Scientist: The target is the flagellar secretion chaperone FliS from Paenibacillaceae, with this sequence: MIQSQPNKYLENSIQTASPAQLLVMLCDGGIRFCKLAIDDIRKNDLGAAHEHIFKAQDIVSEFVITLDQTAPIANDLLRIYDYMIYRLIHANTKKDIEALEEVMGFLKELKETWVQAAKLISAQRSGVPNG

The starting minibinder is: SEEARERALEVARYFVKMSGRALGDPGITEEERELVEEMLRLGVLILMVLIEGEFDEETERYIEEIIERLEELLERYREAVRRR

Backbone model:
């Protein structure tokens, strides 16, 4: 059993990632687990759905735990993260596909926000044309 | 073991949180930024490994190697900050 293959894949993906790219990768993980859970629910594999929803919940929980609460936008982010956790718990309890789709929507918006923030920072750091 | 997994999670959380705060420091130097970005990458790597995979003996050894690298980076970062 090749248990360490995912570790090598993850290490390669992270090796040169910017801070924004790391956040995007976590969002993509959460989206993937939500998609897996939806498929599990549709197949009536509720044990697998439970596991995949917990993994999505774990990712959002790490956003909460590692949030710098002194940052100017921390309160806004915390409200979004708390809501997503509430919806993931609801989804797991009721096997509610709409709740999972809603969380995926928030993760996609967060991902886009961080991609745009990274573009603005990069433009500022390289922003004086030399010709 | 579950205890080893929990400890790894706590270490990863510390480094991710500390690195995020350090990147927000307006006085950060380029040397410090490079060290902090590497610590952030490795902290996130641990989180992703723990969330996505099973915690077996091989994974535990892999994470311990990452933690050793994190500790070395932290010491270099602290030394760089002291040289300001």
């Amino acid at each position: 059993m090749i248990q360490s293959q995912p570790n090598k894949y993850l290490e390669n993906s992270i090796q040169t990632a910017s801070p924004a790219q790391l956040l995007v990768m976590l969002c993509d993980g959460g989206i993937r687990f939500c998609k897996l859970a939806i498929d599990d629910i549709r197949k009536n594999d509720l044990g697998a759905a439970h596991e995949h929803i917990f993994k999505a919940q774990d990712i959002v929980s790490e956003f909460v735990i590692t949030l710098d609460q002194t940052a100017p936008i921390a309160n806004d982010l915390l409200r979004i993260y708390d809501y997503m956790i509430y919806r993931l718990i609801h989804a797991n309890t009721k096997k509610d596909i709409e709740a999972l789709e809603e969380v995926m929507g928030f993760l996609k918006e967060l991902k886009e926000t961080w991609v745009q923030a990274a573009k603005l920072i990069s433009a500022q750091r390289s922003g004086v044309p030399n010709g | 073991s579950e205890e080893a997994r929990e400890r790894a999670l706590e270490v990863a959380r510390y480094f991710v949180k500390m690195s995020g705060r350090a990147l927000g420091d307006p006085g950060i130097t380029e040397e410090e930024r490079e060290l902090v970005e590497e610590m952030l990458r490795l902290g996130v790597l641990i989180l992703m490994v723990l969330i996505e995979g099973e915690f077996d003996e091989e994974t535990e050894r892999y994470i311990e190697e990452i933690i050793e690298r994190l500790e070395e980076l932290l010491e270099r970062y602290r030394e760089a900050v002291r040289r300001r």

Colleague: All structures and binding outcomes here are predictions, with no measurements behind them.

Scientist: What happens with phenylalanine in place of the binder's Arg21 and alanine in place of Glu37?

Colleague: Predicted affinity decreases sharply. In the starting design, Arg21 on helix 1 only grazes the target's Asp68, while Glu37 on helix 2 rests against the target's Pro19. Two charged side chains become nonpolar, and the complex can no longer be modelled reliably, so neither can be singled out.

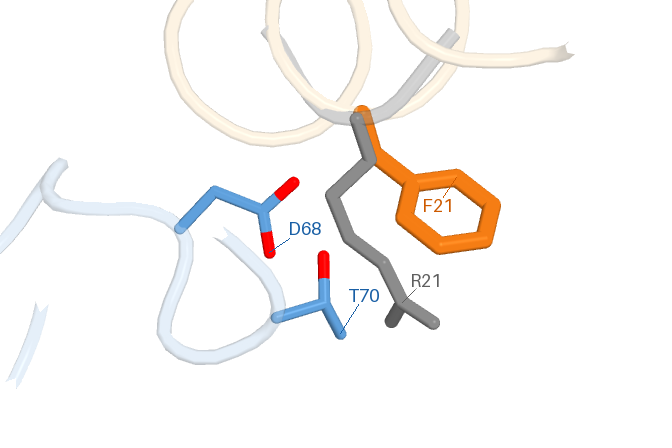
Phenylalanine in place of Arg21 near the target's Asp68 and Thr70, with the old side chain gray, the new one orange and target residues blue. Throughout, dashed lines are the polar contacts of just the one model drawn; the text goes by what most predictions agree on, which may be fewer bonds.

Scientist: And tyrosine in place of both Gly20 and Gly53?

Colleague: Predicted binding is much stronger, making this the running best. Neither glycine holds a steady contact. Tyr20 on helix 1 lies against the target's Pro19 and Leu23 and hydrogen-bonds to the Pro19 backbone. Tyr53, in a loop, reaches the target's Pro6, and the binder's Ile51 gains contact with the target's Lys55. The rings probably cover nonpolar surface that glycine leaves bare, though their shares are unknown.

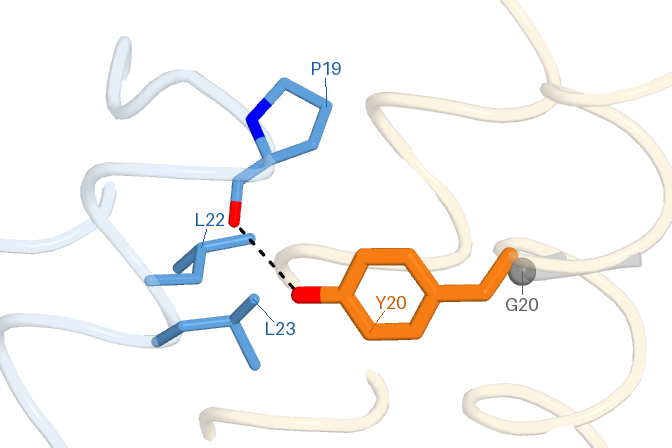
Tyrosine in place of Gly20, with the target's Pro19, Leu22 and Leu23.

Scientist: What about phenylalanine in place of Tyr14 and aspartate in place of Glu52?

Colleague: The pair is predicted to impair binding severely. Binder position 14 has no lasting target contact either way. On helix 2, Glu52 forms a salt bridge with the target's Arg32 and touches its Phe33. Aspartate, one carbon shorter, keeps the bridge but loses Phe33, which the binder's Ile51 picks up. Reach may matter here as well as charge.

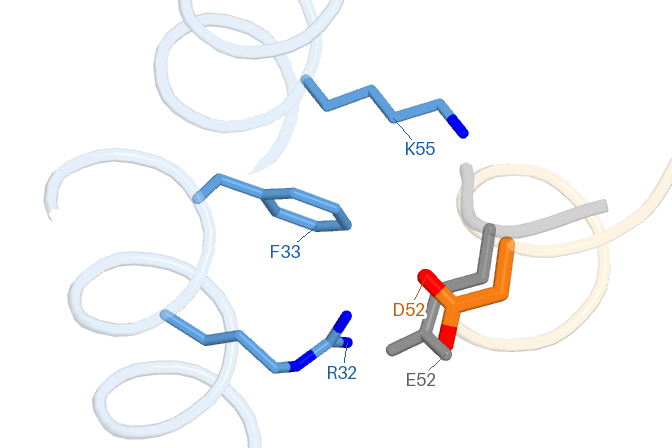
Aspartate in place of Glu52, with the target's Arg32, Phe33 and Lys55.

Scientist: Suppose we take lysine in place of Glu52 and phenylalanine in place of Tyr62?

Colleague: Predicted binding is far weaker, with no dependable pose. Lysine would bring a positive charge toward the target's Arg32. Phenylalanine lacks the hydroxyl with which Tyr62, on helix 3, hydrogen-bonds to the target's Glu11. Either loss of polar pairing could contribute.

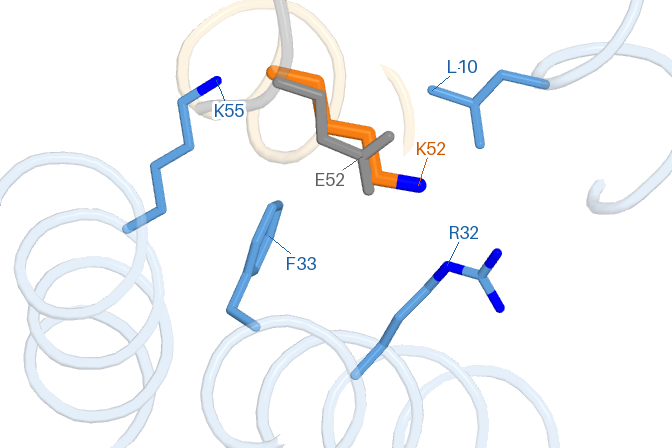
Lysine in place of Glu52, with the target's Arg32, Phe33 and Lys55.

Scientist: How about arginine in place of Glu37, phenylalanine in place of Leu40 and histidine in place of Arg41?

Colleague: Together they are predicted to be highly deleterious, and the binder's placement becomes uncertain. In the running best, these helix 2 residues cover the target's Ile14 to Leu22 stretch. Glu37 and Leu40 meet Pro19, and Arg41 hydrogen-bonds to the Ala17 backbone. Histidine may be too short to keep that bond.

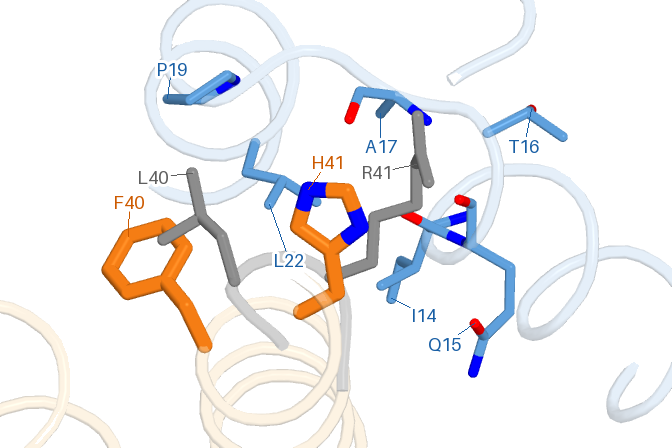
Histidine in place of Arg41 and phenylalanine in place of Leu40, with the target's Ala17, Pro19 and Leu22.

Scientist: What of histidine in place of Arg13 and isoleucine in place of Val16?

Colleague: Predicted affinity decreases. On helix 1, Arg13 forms a salt bridge with the target's Glu62, whereas the mostly uncharged histidine makes only a hydrogen bond. Ile16 keeps valine's contact with the target's Thr66 and adds Glu62. Elsewhere, contacts come and go, with the binder's Val44 and Met48 each losing a hydrophobic partner. Those losses and the missing bridge may outweigh the gains.

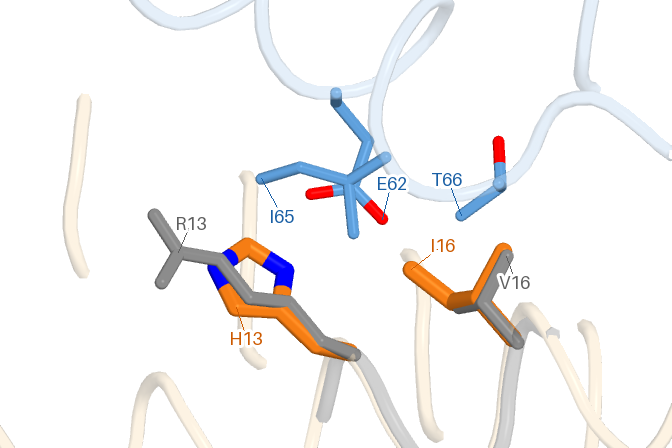
Histidine in place of Arg13 and isoleucine in place of Val16, with the target's Glu62, Ile65 and Thr66.

Scientist: And valine in place of Arg13, leucine in place of Glu37 and methionine in place of Leu45?

Colleague: Predicted binding weakens greatly, and no credible arrangement emerges. Valine cannot form the salt bridge to the target's Glu62, and leucine removes a charge beside the target's Pro19. Leu45 on helix 2 normally nestles against the target's Leu10, Glu11 and Ile14. Whether flexible methionine suits that spot is obscured by the other replacements.

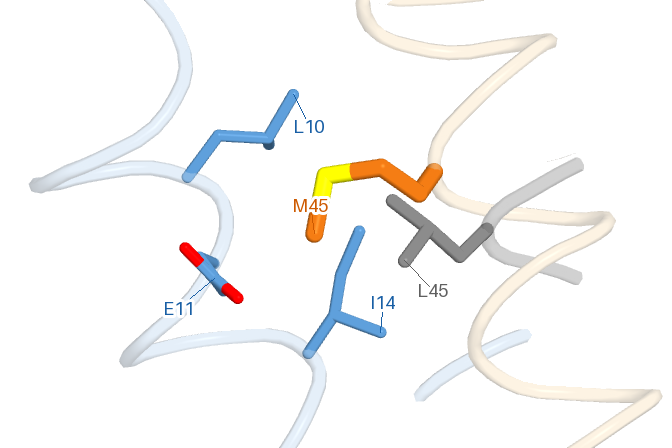
Methionine in place of Leu45, with the target's Leu10, Glu11 and Ile14.

Scientist: What about valine in place of Lys17, tyrosine in place of Leu40 and leucine in place of Tyr53?

Colleague: These are predicted to impair binding badly, leaving the pose unresolved. Valine's side chain cannot reproduce the hydrogen bond from Lys17 to the backbone of the target's Ile65. Tyr40 may crowd the target's Pro19 and Leu22, and Leu53 removes the ring that meets the target's Pro6.

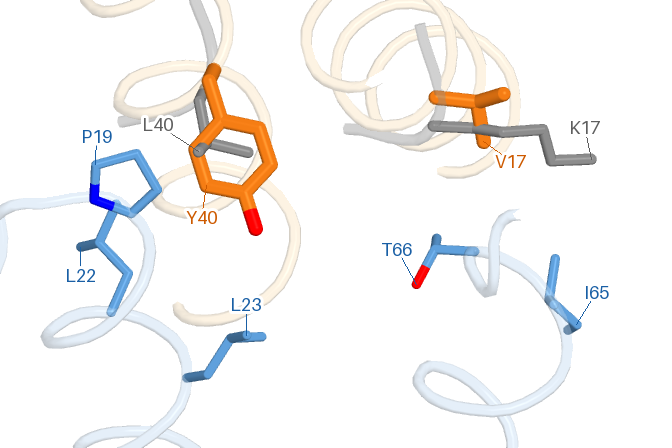
Tyrosine in place of Leu40 and valine in place of Lys17, with the target's Pro19, Leu22, Ile65 and Thr66.

Scientist: How does the design fare with phenylalanine in place of Leu45 and threonine in place of Glu52?

Colleague: Predicted affinity drops steeply, and the modelled complex is unreliable. A rigid ring may fit poorly where leucine meets the target's Leu10 and Ile14, and neutral threonine cannot form a salt bridge with the target's Arg32.

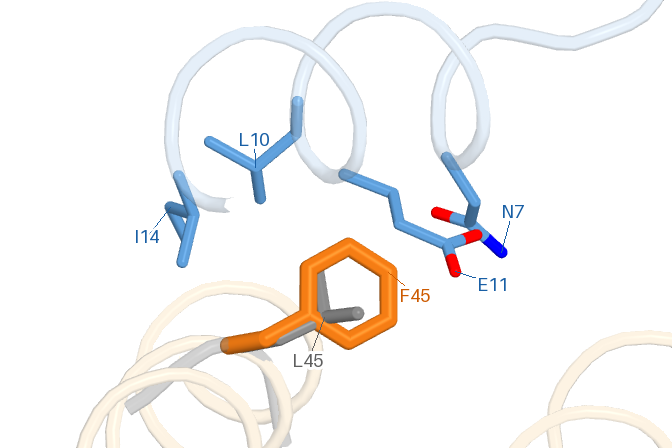
Phenylalanine in place of Leu45, with the target's Leu10, Glu11 and Ile14.

Scientist: And leucine in place of Arg41, phenylalanine in place of Leu45 and methionine in place of Ile51?

Colleague: The combination is predicted to be strongly deleterious, with no settled binding position. Leucine's side chain has no donor for the target's Ala17 backbone, and Phe45 again adds bulk. Ile51 normally lies against the target's Lys55, Asp58 and Ile59, so three parts of helix 2 change together.

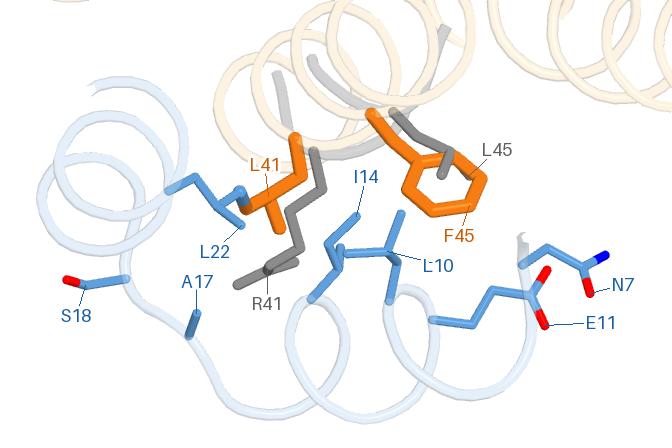
Leucine in place of Arg41 and phenylalanine in place of Leu45, with the target's Leu10, Ile14, Ala17 and Leu22.

Scientist: What happens with glutamate in place of Leu9 and glutamine in place of Leu45?

Colleague: Predicted binding is much weaker, without a trustworthy pose. Leu9 on helix 1 only brushes the target's Glu62, but an acid there could repel it. Glutamine would put a polar amide against the target's hydrophobic Leu10 and Ile14, which may also be costly.

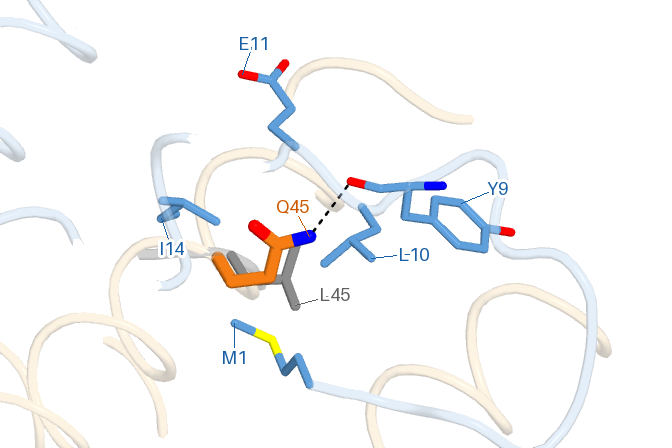
Glutamine in place of Leu45, with the target's Leu10, Glu11 and Ile14.

Scientist: What about tyrosine in place of Arg41 and asparagine in place of Tyr62?

Colleague: There is a large decrease in predicted affinity, and the binder cannot be placed with confidence. A stiff ring may not follow arginine's path to the target's Ala17 backbone. Asparagine is probably too short to preserve Tyr62's contacts with the target's Asn7 and Glu11.

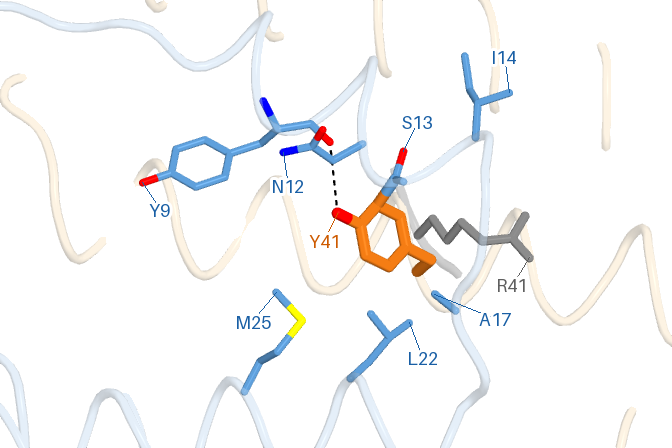
Tyrosine in place of Arg41, with the target's Ile14, Ala17 and Leu22.

Scientist: And isoleucine in place of Leu9, methionine in place of Val49 and tyrosine in place of Ile51?

Colleague: They are predicted to impair binding greatly. Position 9 stays peripheral, and Met49 reaches the target's Asn7, where valine just skims Leu10. Tyr51 hydrogen-bonds to the target's Glu62 and keeps Asp58, but leaves Lys55 and Ile59. The binder's Tyr62 also loses its packing with the target's Glu11. The new bond may not repay that lost fit.

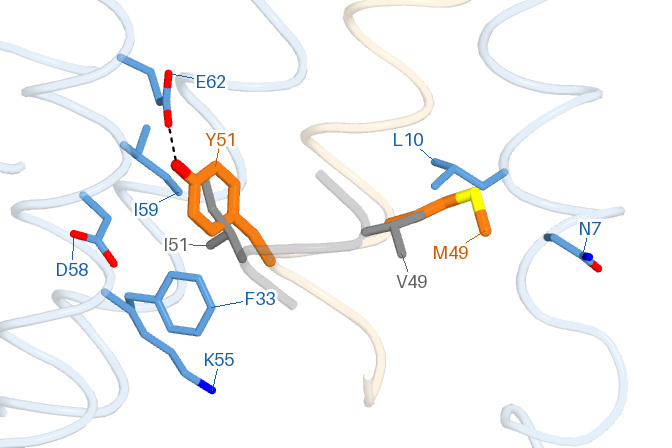
Tyrosine in place of Ile51 and methionine in place of Val49, with the target's Asn7, Lys55, Ile59 and Glu62.

Scientist: How about lysine in place of Leu9, tryptophan in place of Val44 and leucine in place of Met48?

Colleague: Predicted affinity increases, and this becomes the running best. On helix 2, Val44 reaches only the target's Leu22 and Leu26. Tryptophan adds Leu23, Phe63 and Thr66, suggesting it fills spare hydrophobic space, though its effect isn't isolated. Leu48 keeps the target's Met25 and Leu26 but drops Leu10, and Lys9 remains marginal. The pose also shifts: the binder's Arg41 gains the target's Ser18 and Pro19, while Tyr20 loses Pro19 and Leu23.

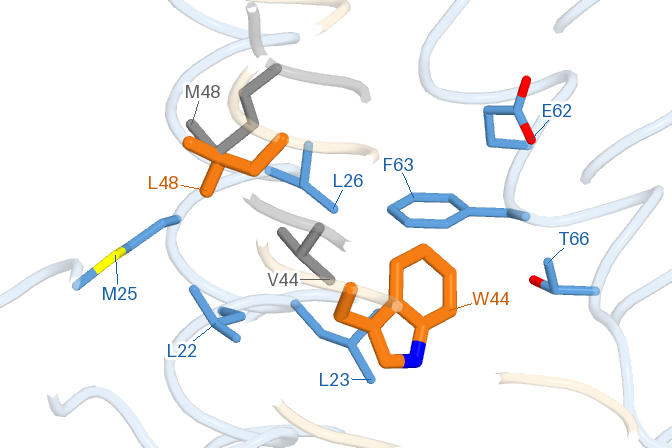
Tryptophan in place of Val44 and leucine in place of Met48, with the target's Leu22, Leu23, Met25, Leu26 and Phe63.

Scientist: What of aspartate in place of Glu52, valine in place of Ile63 and lysine in place of Arg78?

Colleague: Predicted binding is far weaker. Binder positions 63 and 78, on helix 3, make no steady target contact before or after. Asp52 again keeps the target's Arg32 and loses Phe33, while the binder's Lys9 gains a salt bridge with the target's Asp58. The repeated pattern points toward the shortened acid, without proving it responsible.

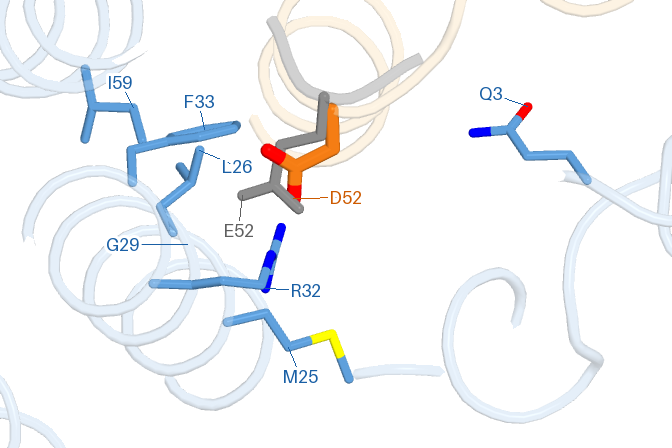
Aspartate in place of Glu52, with the target's Arg32 and Phe33.

Scientist: And glycine in place of Leu42 with isoleucine in place of Leu45?

Colleague: This pair is predicted to be beneficial and carries forward in the running best. Position 42 on helix 2 has no stable target contact either way, and Ile45 touches the target's Ile14 and Leu22 just as leucine does. The binder's Arg41 and Tyr62 each shed some packing. The contacts don't explain the gain.

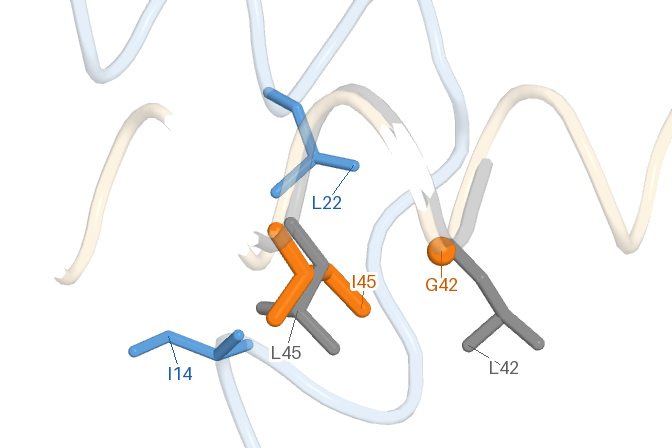
Isoleucine in place of Leu45 and glycine in place of Leu42, with the target's Ile14 and Leu22.

Scientist: What about histidine in place of Glu52 and tyrosine in place of Thr59?

Colleague: Predicted affinity decreases. Position 59 on helix 3 stays out of steady contact. His52 keeps the target's Phe33 but loses the bridge to Arg32, the reverse of aspartate. Glutamate may be favored because it provides both.

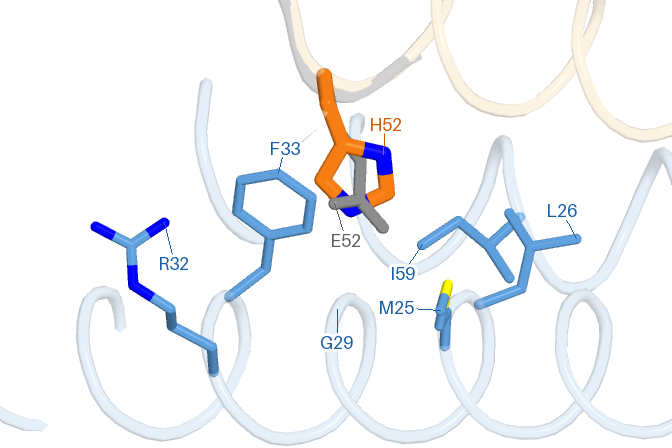
Histidine in place of Glu52, with the target's Arg32 and Phe33.

Scientist: Suppose we take methionine in place of Leu48 and isoleucine in place of Thr59?

Colleague: The design is predicted to bind much more weakly. Met48 keeps leucine's contacts with the target's Ile14, Met25 and Leu26 and adds Leu22. Ile59 newly touches the target's Gln5 and Pro6, and the binder's Arg33 no longer sits close to the like-charged target Arg125. These changes look favorable, so they leave the decline unexplained.

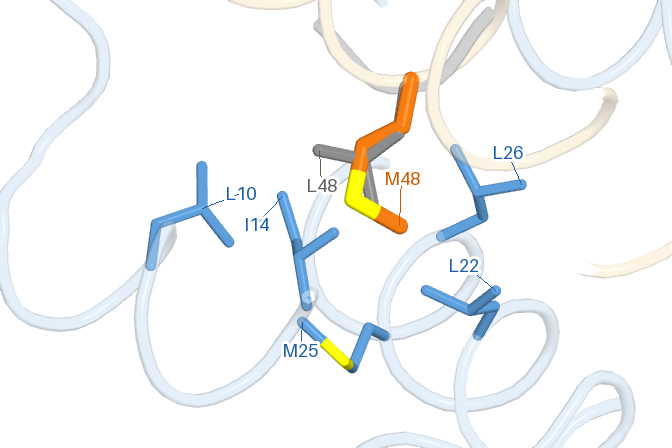
Methionine in place of Leu48, with the target's Ile14, Leu22, Met25 and Leu26.

Scientist: And leucine in place of Arg41, alanine in place of Ile45 and arginine in place of Tyr62?

Colleague: The set is predicted to be severely deleterious. Leu41 touches the target's Ala17, Ser18, Pro19 and Leu22, but gives up arginine's hydrogen bonds to the Gln15 and Ala17 backbone. Little Ala45 hardly reaches the target's Ile14 and Leu22. Arg62 gains a salt bridge with the target's Glu11, apparently too little compensation.

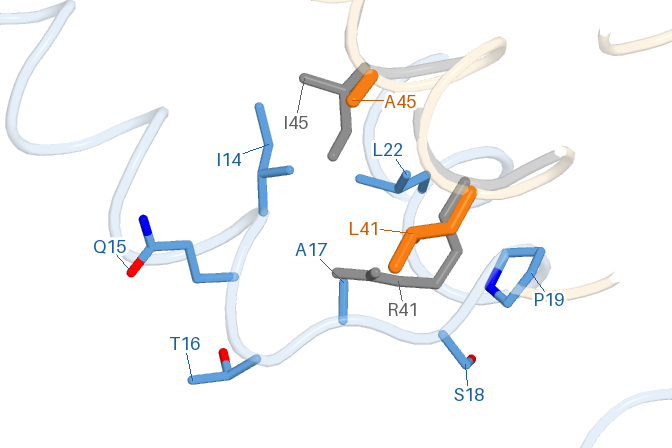
Leucine in place of Arg41 and alanine in place of Ile45, with the target's Ile14, Gln15, Ala17 and Leu22.

Scientist: Which design is best overall?

Colleague: The one carrying Lys9, Tyr20, Gly42, Trp44, Ile45, Leu48 and Tyr53. Its predicted binding is far stronger than at the start, and its interface is confidently modelled. The sequence is: SEEARERAKEVARYFVKMSYRALGDPGITEEERELVEEMLRGGWIILLVLIEYEFDEETERYIEEIIERLEELLERYREAVRRR

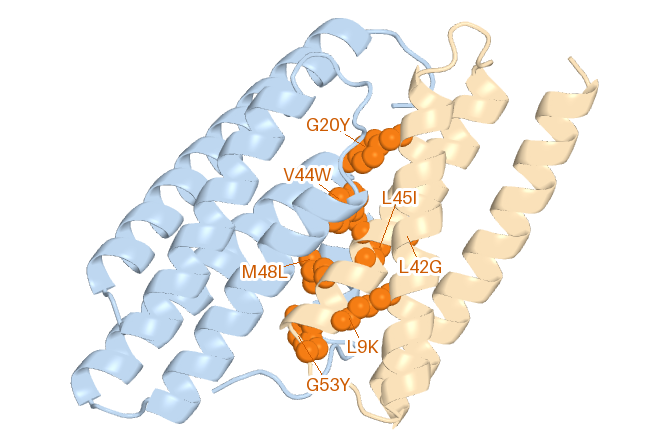
The final complex, with the target pale blue, the binder pale orange and side chains that differ from the start as orange spheres.

Scientist: So what does this target want from a binder?

Colleague: The predictions favor a hydrophobic center on the binder's helix 2. A large aromatic at 44 spans the target's Leu22, Leu23, Leu26 and Phe63. Medium, branched side chains at 40, 45, 48 and 51 cover the target's Pro19, Ile14, Met25 and Ile59, respectively. At the edges, the binder's Tyr20 meets the target's Asp68, and Tyr53 covers its Pro6, Leu10 and Ile14.

Around that center, they favor long polar side chains: the binder's Arg13 for the target's Glu62, Arg41 for the Gln15 and Ala17 backbone, and Glu52 for Arg32 and Phe33. The binder's Glu37 pairs with the target's Arg125, and Tyr62 rests against its Glu11.

They disfavor shortening, neutralizing or reversing the acid at binder position 52, replacing Arg13 or Arg41, placing rings at 40, 45 or 51, and making 45 tiny or polar. Since the replacements come in groups, these preferences are inferences, and extra contacts alone do not ensure stronger predicted binding.